# Minibinder trials on a metallo-beta-lactamase domain protein

The target was a metallo-beta-lactamase domain-containing protein from unclassified Deltaproteobacteria.

Target sequence: MHIKQIVVGPMQNFAYLLWDHDTKEGAIIDPGWEHEKLLKEAERLGLRIIAVLLTHTHFDHLQDLEPLLRKISAPVYVHEHEAKTLPSSAKTVTTRDGSKIVLGKSEVLCHHTPGHSPGCQCFEVDDILVTGDTLFIDSCGRIDLPGSDPKAMKTSLAKLVLFREQLVVYPGHDYGETPTATLGEQKKTNPYLRK

The site consisted largely of loops. On the target, F59 lay in a helical stretch beside H58, with L62, Q63 and E66 nearby. One flanking loop ran from E80 to P87, another carried R142, D144, L145, P146 and G147, and P10, M11 and W33 completed the surface.

The binder was a helical miniprotein of 86 residues.

Starting sequence: MSKLEKILETLLKKARKLAKNGAESPAVANFILQIEFLGKLKSQEAYNVLKKLLKSFKEIEKEYGADPELAQAVYDLIEEGKKEAQ

Folding the sequences together gives this model.
């Protein structure tokens, strides 16, 4: 499985292309901005986009979803707690903790990590962990918005502490000194993962 | 404090009051995020966020009913934002 991190929009967002090496079947993750840039890069890489994956549904992670869906035909995977936010034009597929999404010969595992929003989720495949706004490099998502839950966030972060150290964290925003880091490094340096 | 900053401050206070009174839907969350982000913008992209903010506001009216003071503050923001998009 391969991943490409793409800086999009004016809010320091990362969108991702995630694809199976052998089949070139791939997904767009969090198309918040610049859907044409995302599609151009997918075309350059020879990808067939078969899915859109949402870590959560705050506007900066899905704002370009509707114009994107006018150009591609793909189901949109979203956690069941946030499925109602999607436009009626989307082919919505709901996920929950432990759901699997097939991309070519690979399976992406969904982890429900509520706290920043009720339907926040992480995507795991191989040594890749896409964390959205649950975990950033050396910080975590804010918990002061409507629908946020500080207790749930604490539980979700404790769950991530138990994950394999070689996982590479791919966050929702470019807020850290590096665009990615291993979970092992983050367990040492991220104050929200200690203890 | 600029006229735009005063409008944004009023909107944020009203949106936070909605949330404190139990209006915690995704529309209210997005409305707050859009207000906060608009306070940082001075570009053409502000206009696109204004359009999304109006969508969030109409969902709030559907879910929680009309509030004339909130509606007036939203319309003031849109008019002020159009001046800056020119």
């Amino acid at each position: 499985m391969h991943i490409k991190q793409i800086v999009v929009g004016p809010m320091q967002n990362f969108a991702y292309l995630l694809w199976d090496h052998d089949t070139k079947e791939g997904a767009i993750i969090d198309p918040g901005w610049e859907h044409e840039k995302l599609l151009k890069e997918a075309e350059r890489l020879g990808l067939r986009i078969i899915a859109v994956l949402l870590t959560h549904t705050h506007f900066d992670h899905l704002q370009d979803l509707e114009p994107l869906l006018r150009k591609i035909s793909a189901p949109v995977y979203v956690h069941e707690h946030e499925a109602k936010t999607l436009p009626s034009s989307a082919k919505t597929v709901t996920t929950r903790d432990g759901s699997k999404i097939v991309l070519g010969k690979s399976e992406v595992l969904c982890h429900h990590t509520p706290g920043h929003s009720p339907g926040c989720q992480c995507f795991e495949v191989d040594d890749i962990l896409v964390t959205g706004d649950t975990l950033f490099i050396d910080s975590c998502g804010r918990i002061d918005l409507p629908g946020s839950d500080p207790k749930a966030m604490k539980t979700s972060l404790a769950k991530l502490v138990l994950f394999r150290e070689q996982l590479v964290v791919y966050p929702g925003h470019d807020y850290g000194e590096t665009p990615t880091a291993t979970l092992g490094e983050q367990k040492k340096t991220n104050p929200y993962l200690r203890k | 404090m600029s006229k735009l900053e005063k409008i944004l401050e009023t909107l944020l206070k009203k949106a936070r009051k909605l949330a404190k009174n139990g209006a915690e839907s995704p529309a209210v969350a997005n409305f707050i995020l859009q207000i906060e982000f608009l306070g940082k913008l001075k570009s053409q992209e502000a206009y696109n966020v204004l359009k999304k903010l109006l969508k969030s506001f109409k969902e709030i009216e559907k879910e929680y009913g009309a509030d004339p003071e909130l509606a007036q503050a939203v319309y003031d923001l849109i008019e002020e934002g159009k001046k800056e998009a020119q």

At the outset, binder helix 2 made most of the contacts, lying across target H58, F59, L145 and P146 and forming a salt bridge from its E36 to target R142. Nothing was tested at the bench, so all structures and binding effects here are computed. Each trial was made from the best design so far, called the parent, and compared with it. All mutations were in the binder.

## Helix 2 along the site

Trial 1 introduced Q34F+A73R, and predicted affinity rose. Binder Q34 had rested against target F59, and phenylalanine kept that partner, offering an aromatic ring in place of a polar amide. Position 73, in helix 4, had no steady target contact before or after. Binder helix 3 meanwhile lost its contacts with target P10, Q63 and E66. Better nonpolar packing at F59 was a plausible cause, but neither mutation was tested alone. Both were carried forward.

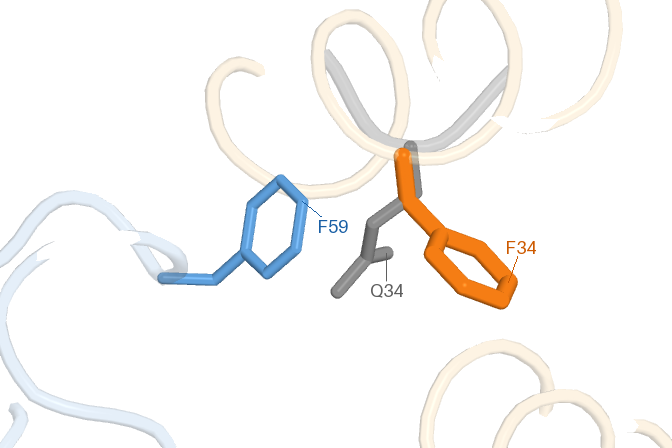
Q34F beside target F59, with the old side chain gray, the new one orange and target residues blue. Only one of the repeated predictions is pictured each time, with dashes for its possible hydrogen bonds; the text counts only contacts that most of the models share.

P26I, in trial 2, was predicted to boost binding. Proline near the start of helix 2 had touched only target T85, whereas isoleucine also reached target E82 and P118. The branched hydrocarbon probably covered more of this surface than the compact proline ring could. I26 joined the parent.

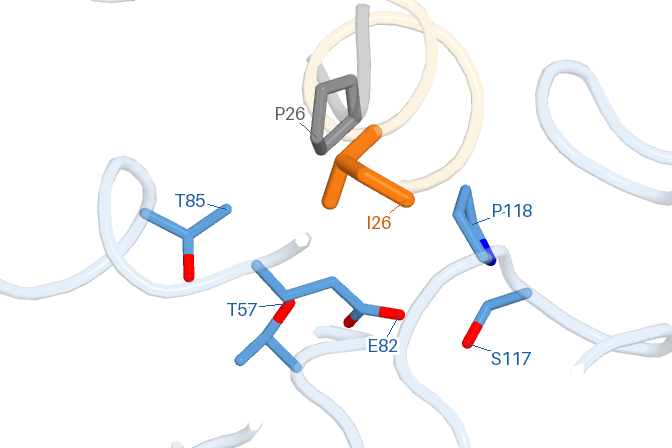
P26I among target T57, E82, T85, S117 and P118.

## Around target F59 and Q63

Trial 3 tested K82M in helix 4, and predicted affinity held level. The binder's lysine had only grazed target Q63, while methionine settled against both F59 and Q63. A flexible, uncharged chain suited the neighboring ring, but the added contact brought no evident benefit. The parent kept K82.

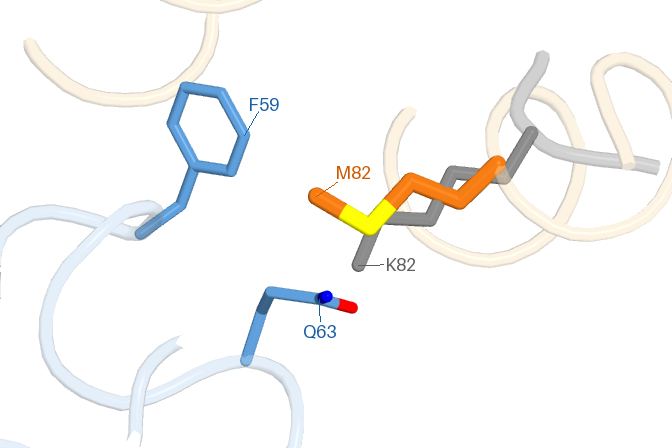
K82M near target F59 and Q63.

With F34I+K82R in trial 4, the design was about as likely to bind as the parent, by the model. Isoleucine took over the phenylalanine's contact with target F59, and arginine lay against target Q63 and hydrogen-bonded to it. Position 34 may have needed only a sizable nonpolar group, although opposing effects of the two mutations could have cancelled. Neither was kept.

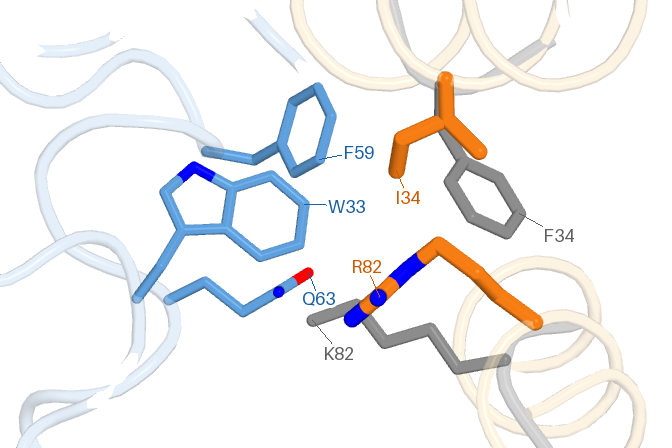
K82R and F34I with target W33, F59 and Q63.

In trial 5, K82Q left predicted affinity essentially unchanged. Glutamine brushed target F59 and Q63, little more than lysine had done. Nonpolar, charged and neutral polar replacements had now all fared alike, suggesting that binder position 82 was peripheral. The parent stayed as it was.

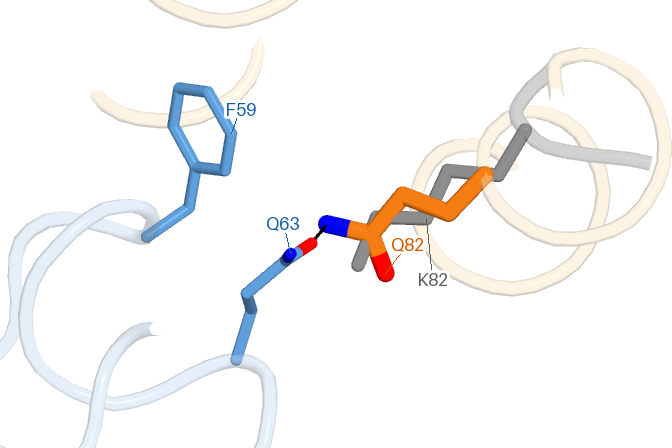
K82Q near target F59 and Q63.

## The target's P146 and T85 loops

Trial 6 made S25D, and the design became more likely to bind, by the model. Serine had touched target P146, and aspartate extended the contact to G147. The binder also repositioned, bringing helix 1 onto the target: binder I7, T10 and L11 met target W33, Q63 and F59, respectively. Binder R16 left the like-charged target R142, while binder A19 lost target P146 and binder I26 lost target P118. The gain may have come from this new placement more than from the local contact. D25 was carried forward.

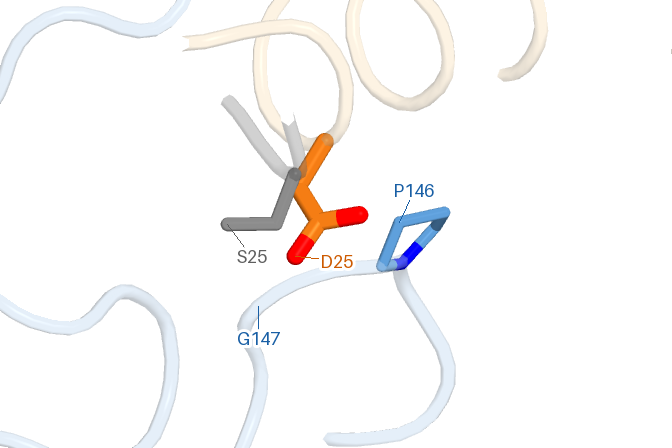
S25D against target P146 and G147.

Predicted affinity fell with D25N in trial 7. Asparagine touched the same target residues, P146 and G147, but the binder moved again and I7, T10 and L11 lost their partners. Binder R16 formed a salt bridge and a backbone hydrogen bond with target D144, while also returning close to target R142.

Because asparagine resembles aspartate in shape, and neutral serine had also done worse, the negative charge seemed to matter. Aspartate can stabilize the first turn of a helix, though the contacts did not show how it influenced the placement. D25 remained.

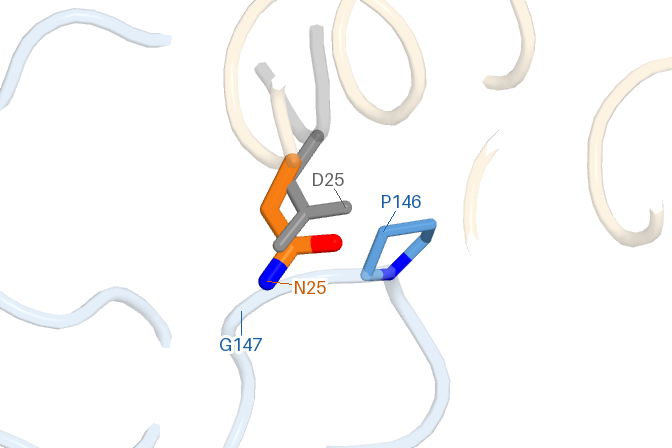
D25N against target P146 and G147.

Trial 8 tried L18H in helix 1, with no appreciable change in predicted affinity. Both side chains leaned on target T85, and elsewhere binder T10 lost target Q63. Threonine offers both a methyl and a hydroxyl, which may explain why it tolerated either neighbor. The parent retained leucine.

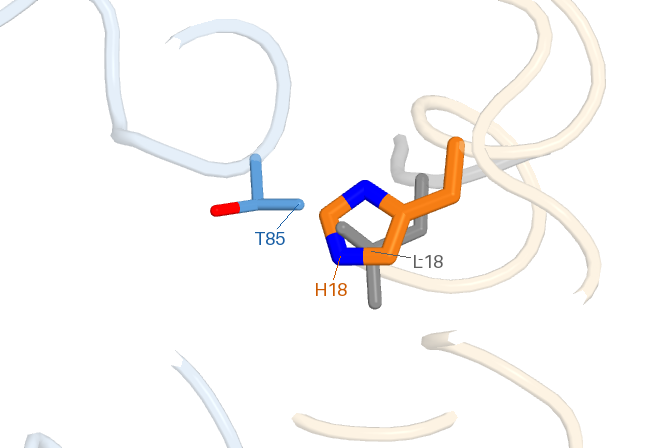
L18H beside target T85.

A29S, the mutation in trial 9, was predicted neither to boost nor to diminish binding. Alanine had made glancing contact with target H58, L145 and P146, and serine formed a hydrogen bond to the P146 backbone. That bond may only have repaid the cost of taking a hydroxyl out of water. A29 stayed.

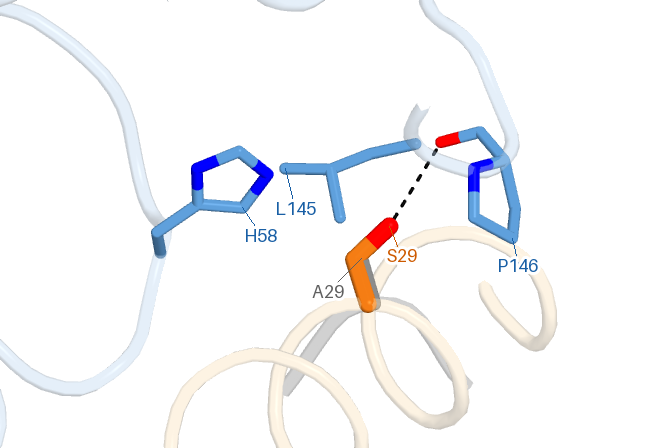
A29S near target H58, L145 and P146.

Trial 10 placed A23Y in the loop between binder helices 1 and 2, and predicted affinity rose. Alanine had reached only target K84. Tyrosine spread across target H81, E82, K84 and T85 and hydrogen-bonded to the H81 backbone. A broad ring with a polar tip appeared well matched to this polar loop.

Helix 4 also engaged: binder L70 met target P146, and binder R73 made a salt bridge and a backbone hydrogen bond with target D144. Binder G22 gave up its backbone hydrogen bond to target K84, and binder I26 left target T85. Y23 entered the parent.

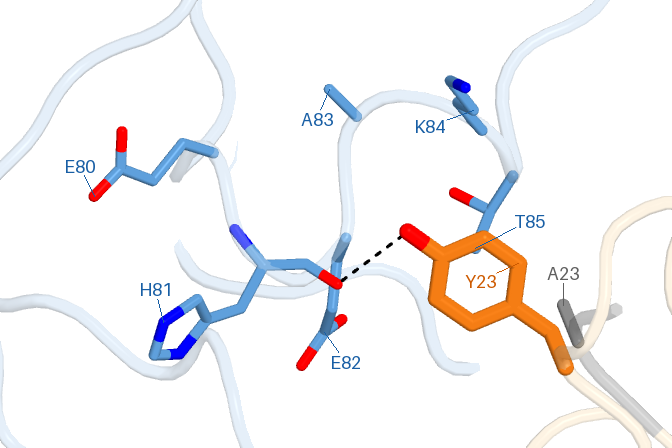
A23Y along the target loop from E80 to T85.

## Beside target L145 and R142

In trial 11, I32M was predicted to diminish binding. Methionine touched target L145 and P146 just as isoleucine had, but binder L70 and R73 lost their hold on target P146 and D144. The stiffer, branched isoleucine may have seated this loop where helix 4 could reach it. I32 was retained.

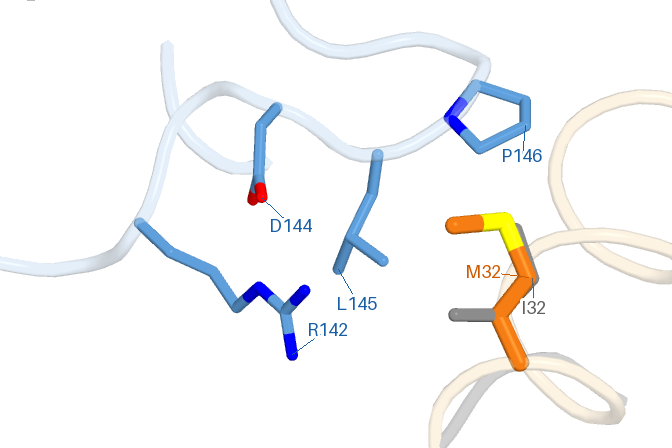
I32M with target R142, D144, L145 and P146.

Trial 12 shortened an acidic side chain with E36D, and the design was less likely to bind, by the model. The salt bridge to target R142 survived, yet the same L70 and R73 contacts disappeared. Aspartate is one methylene shorter and less favorable in a helix, so keeping the bridge may have required a poorer fit nearby. The parent kept E36.

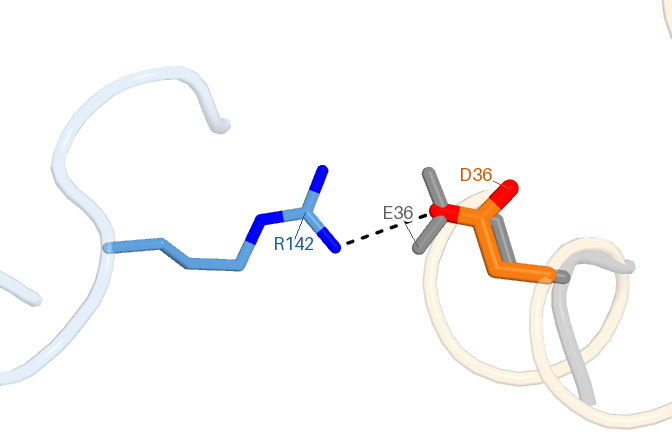
E36D facing target R142.

## Helix 1 and the target's E80 to P87 loop

Trial 13 combined K14Y+K17L, which was predicted to boost binding. Binder K14 had skimmed target L62, Q63 and E66, whereas tyrosine lay against L62 and P87. Binder K17 had skimmed target L86, P87 and S88, whereas leucine fitted against L86 and P87. Binder K13 also gained a salt bridge to target E66. Leucine and proline side chains offer only hydrocarbon, which probably suited the new residues better than the charged lysines. The trial did not separate the two mutations, and both were carried forward.

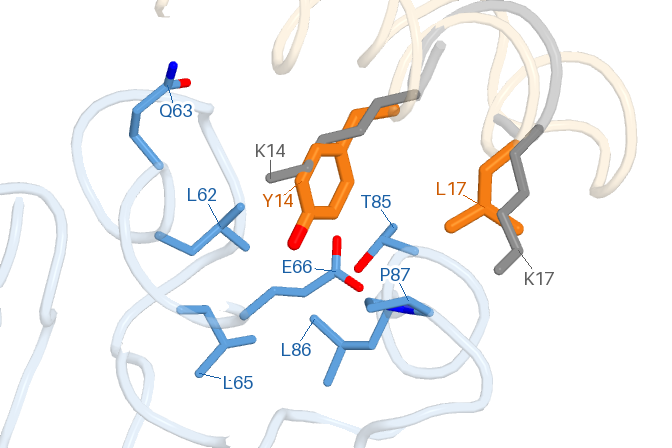
K14Y and K17L with target L62, Q63, L65, E66, T85, L86 and P87.

Predicted affinity fell sharply with Y14Q in trial 14. Glutamine lost the tyrosine's close fit against target L62 and P87 and only grazed F59, L62 and Q63. Binder L17 lost target L86, binder L70 lost target P146, and binder R73 lost its hydrogen bond to the target D144 backbone. This single mutation showed that the parent relied on Y14, probably because its ring covered nonpolar surface that neither glutamine nor lysine filled. Tyrosine stayed.

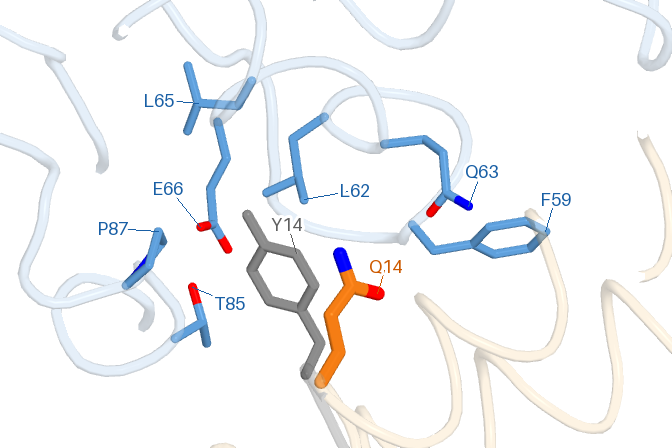
Y14Q near target F59, L62, Q63, E66 and P87.

Trial 15 paired L17K+I26E, and the design was far less likely to bind, by the model. The restored lysine traded leucine's packing against target L86 and P87 for a hydrogen bond to the L86 backbone. At position 26, glutamate put a negative charge beside target E82, where isoleucine had rested. Binder Y23 also lost target E82, binder L70 lost target P146, and binder I7 lost its backbone hydrogen bond to target Q63. Charge repulsion and lost nonpolar contact could both have contributed, in unknown shares. Neither mutation was kept.

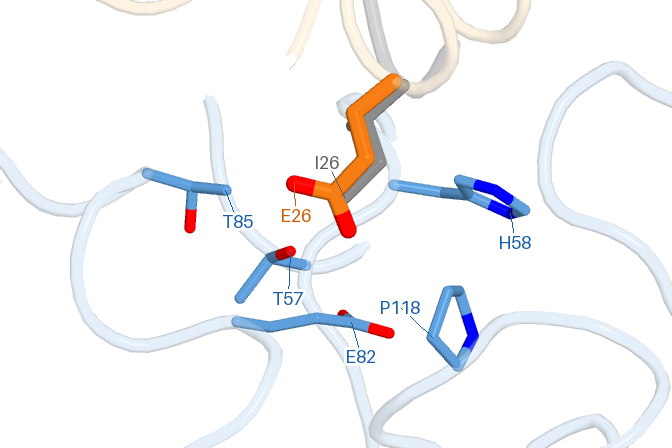
I26E among target T57, H58, E82, T85 and P118.

In trial 16, Y23T+E36D was predicted to diminish binding greatly. Threonine still touched target K84 and T85 but lost H81, E82 and the backbone hydrogen bond, while D36 again kept the bridge to target R142. Binder I26 regained target T85, but in helix 1, Y14 lost target P87, L17 lost target L86 and I7 lost its hydrogen bond to target Q63. E36D alone had caused a smaller drop in an earlier parent, so losing the tyrosine probably added to the damage. The parent was unchanged.

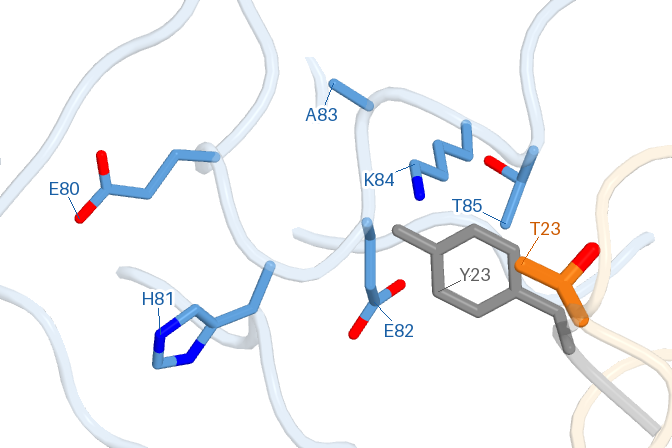
Y23T along the target loop from E80 to T85.

## The interface as a whole

The best design was the one made in trial 13, carrying K14Y+K17L+A23Y+S25D+P26I+Q34F+A73R. Its predicted affinity was far above that of the start, and its interface was modelled with confidence.

Final sequence: MSKLEKILETLLKYARLLAKNGYEDIAVANFILFIEFLGKLKSQEAYNVLKKLLKSFKEIEKEYGADPELAQRVYDLIEEGKKEAQ

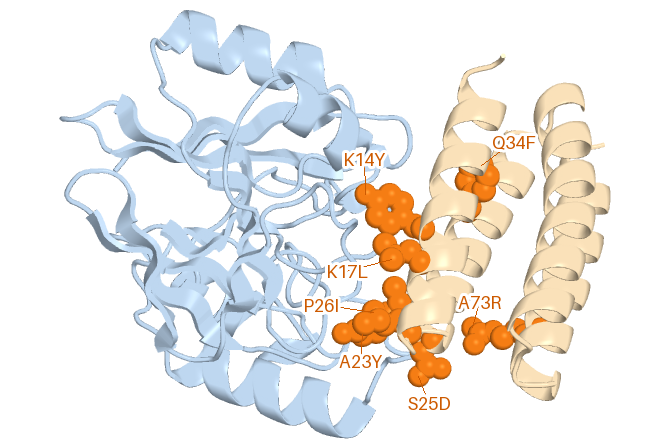
The final complex, with the target pale blue, the binder pale orange and side chains that differ from the start shown as orange spheres.

The predictions favored a largely nonpolar center. Binder I7, L11, L33 and F34 gathered around target F59, binder N30 hydrogen-bonded to its backbone, and binder F37 covered target P10 and M11. Binder V28, A29, I32 and L70 lined target L145 and P146, with branched isoleucine preferred to methionine at 32.

Around that center, the predictions favored tyrosine at binder position 14 against target L62 and P87, and another at 23 along target H81 to T85. Isoleucine suited position 26, and leucine at 17 appeared helpful, though it was never tested alone. Among charged binder residues, aspartate was preferred at 25 and glutamate at 36, opposite target R142, while R73 and K13 paired with target D144 and E66. Binder positions 18, 29 and 82 tolerated the changes tried, and added hydrogen bonds at 29 and 82 brought no evident gain.

The predictions argued against replacing either tyrosine with a smaller polar residue, neutralizing D25 or shortening E36. They also disfavored an acid beside target E82 combined with lysine against target L86 and P87. Even conservative swaps that kept their own contacts could lower predicted affinity, apparently by loosening helix 1 or helix 4 elsewhere on the site.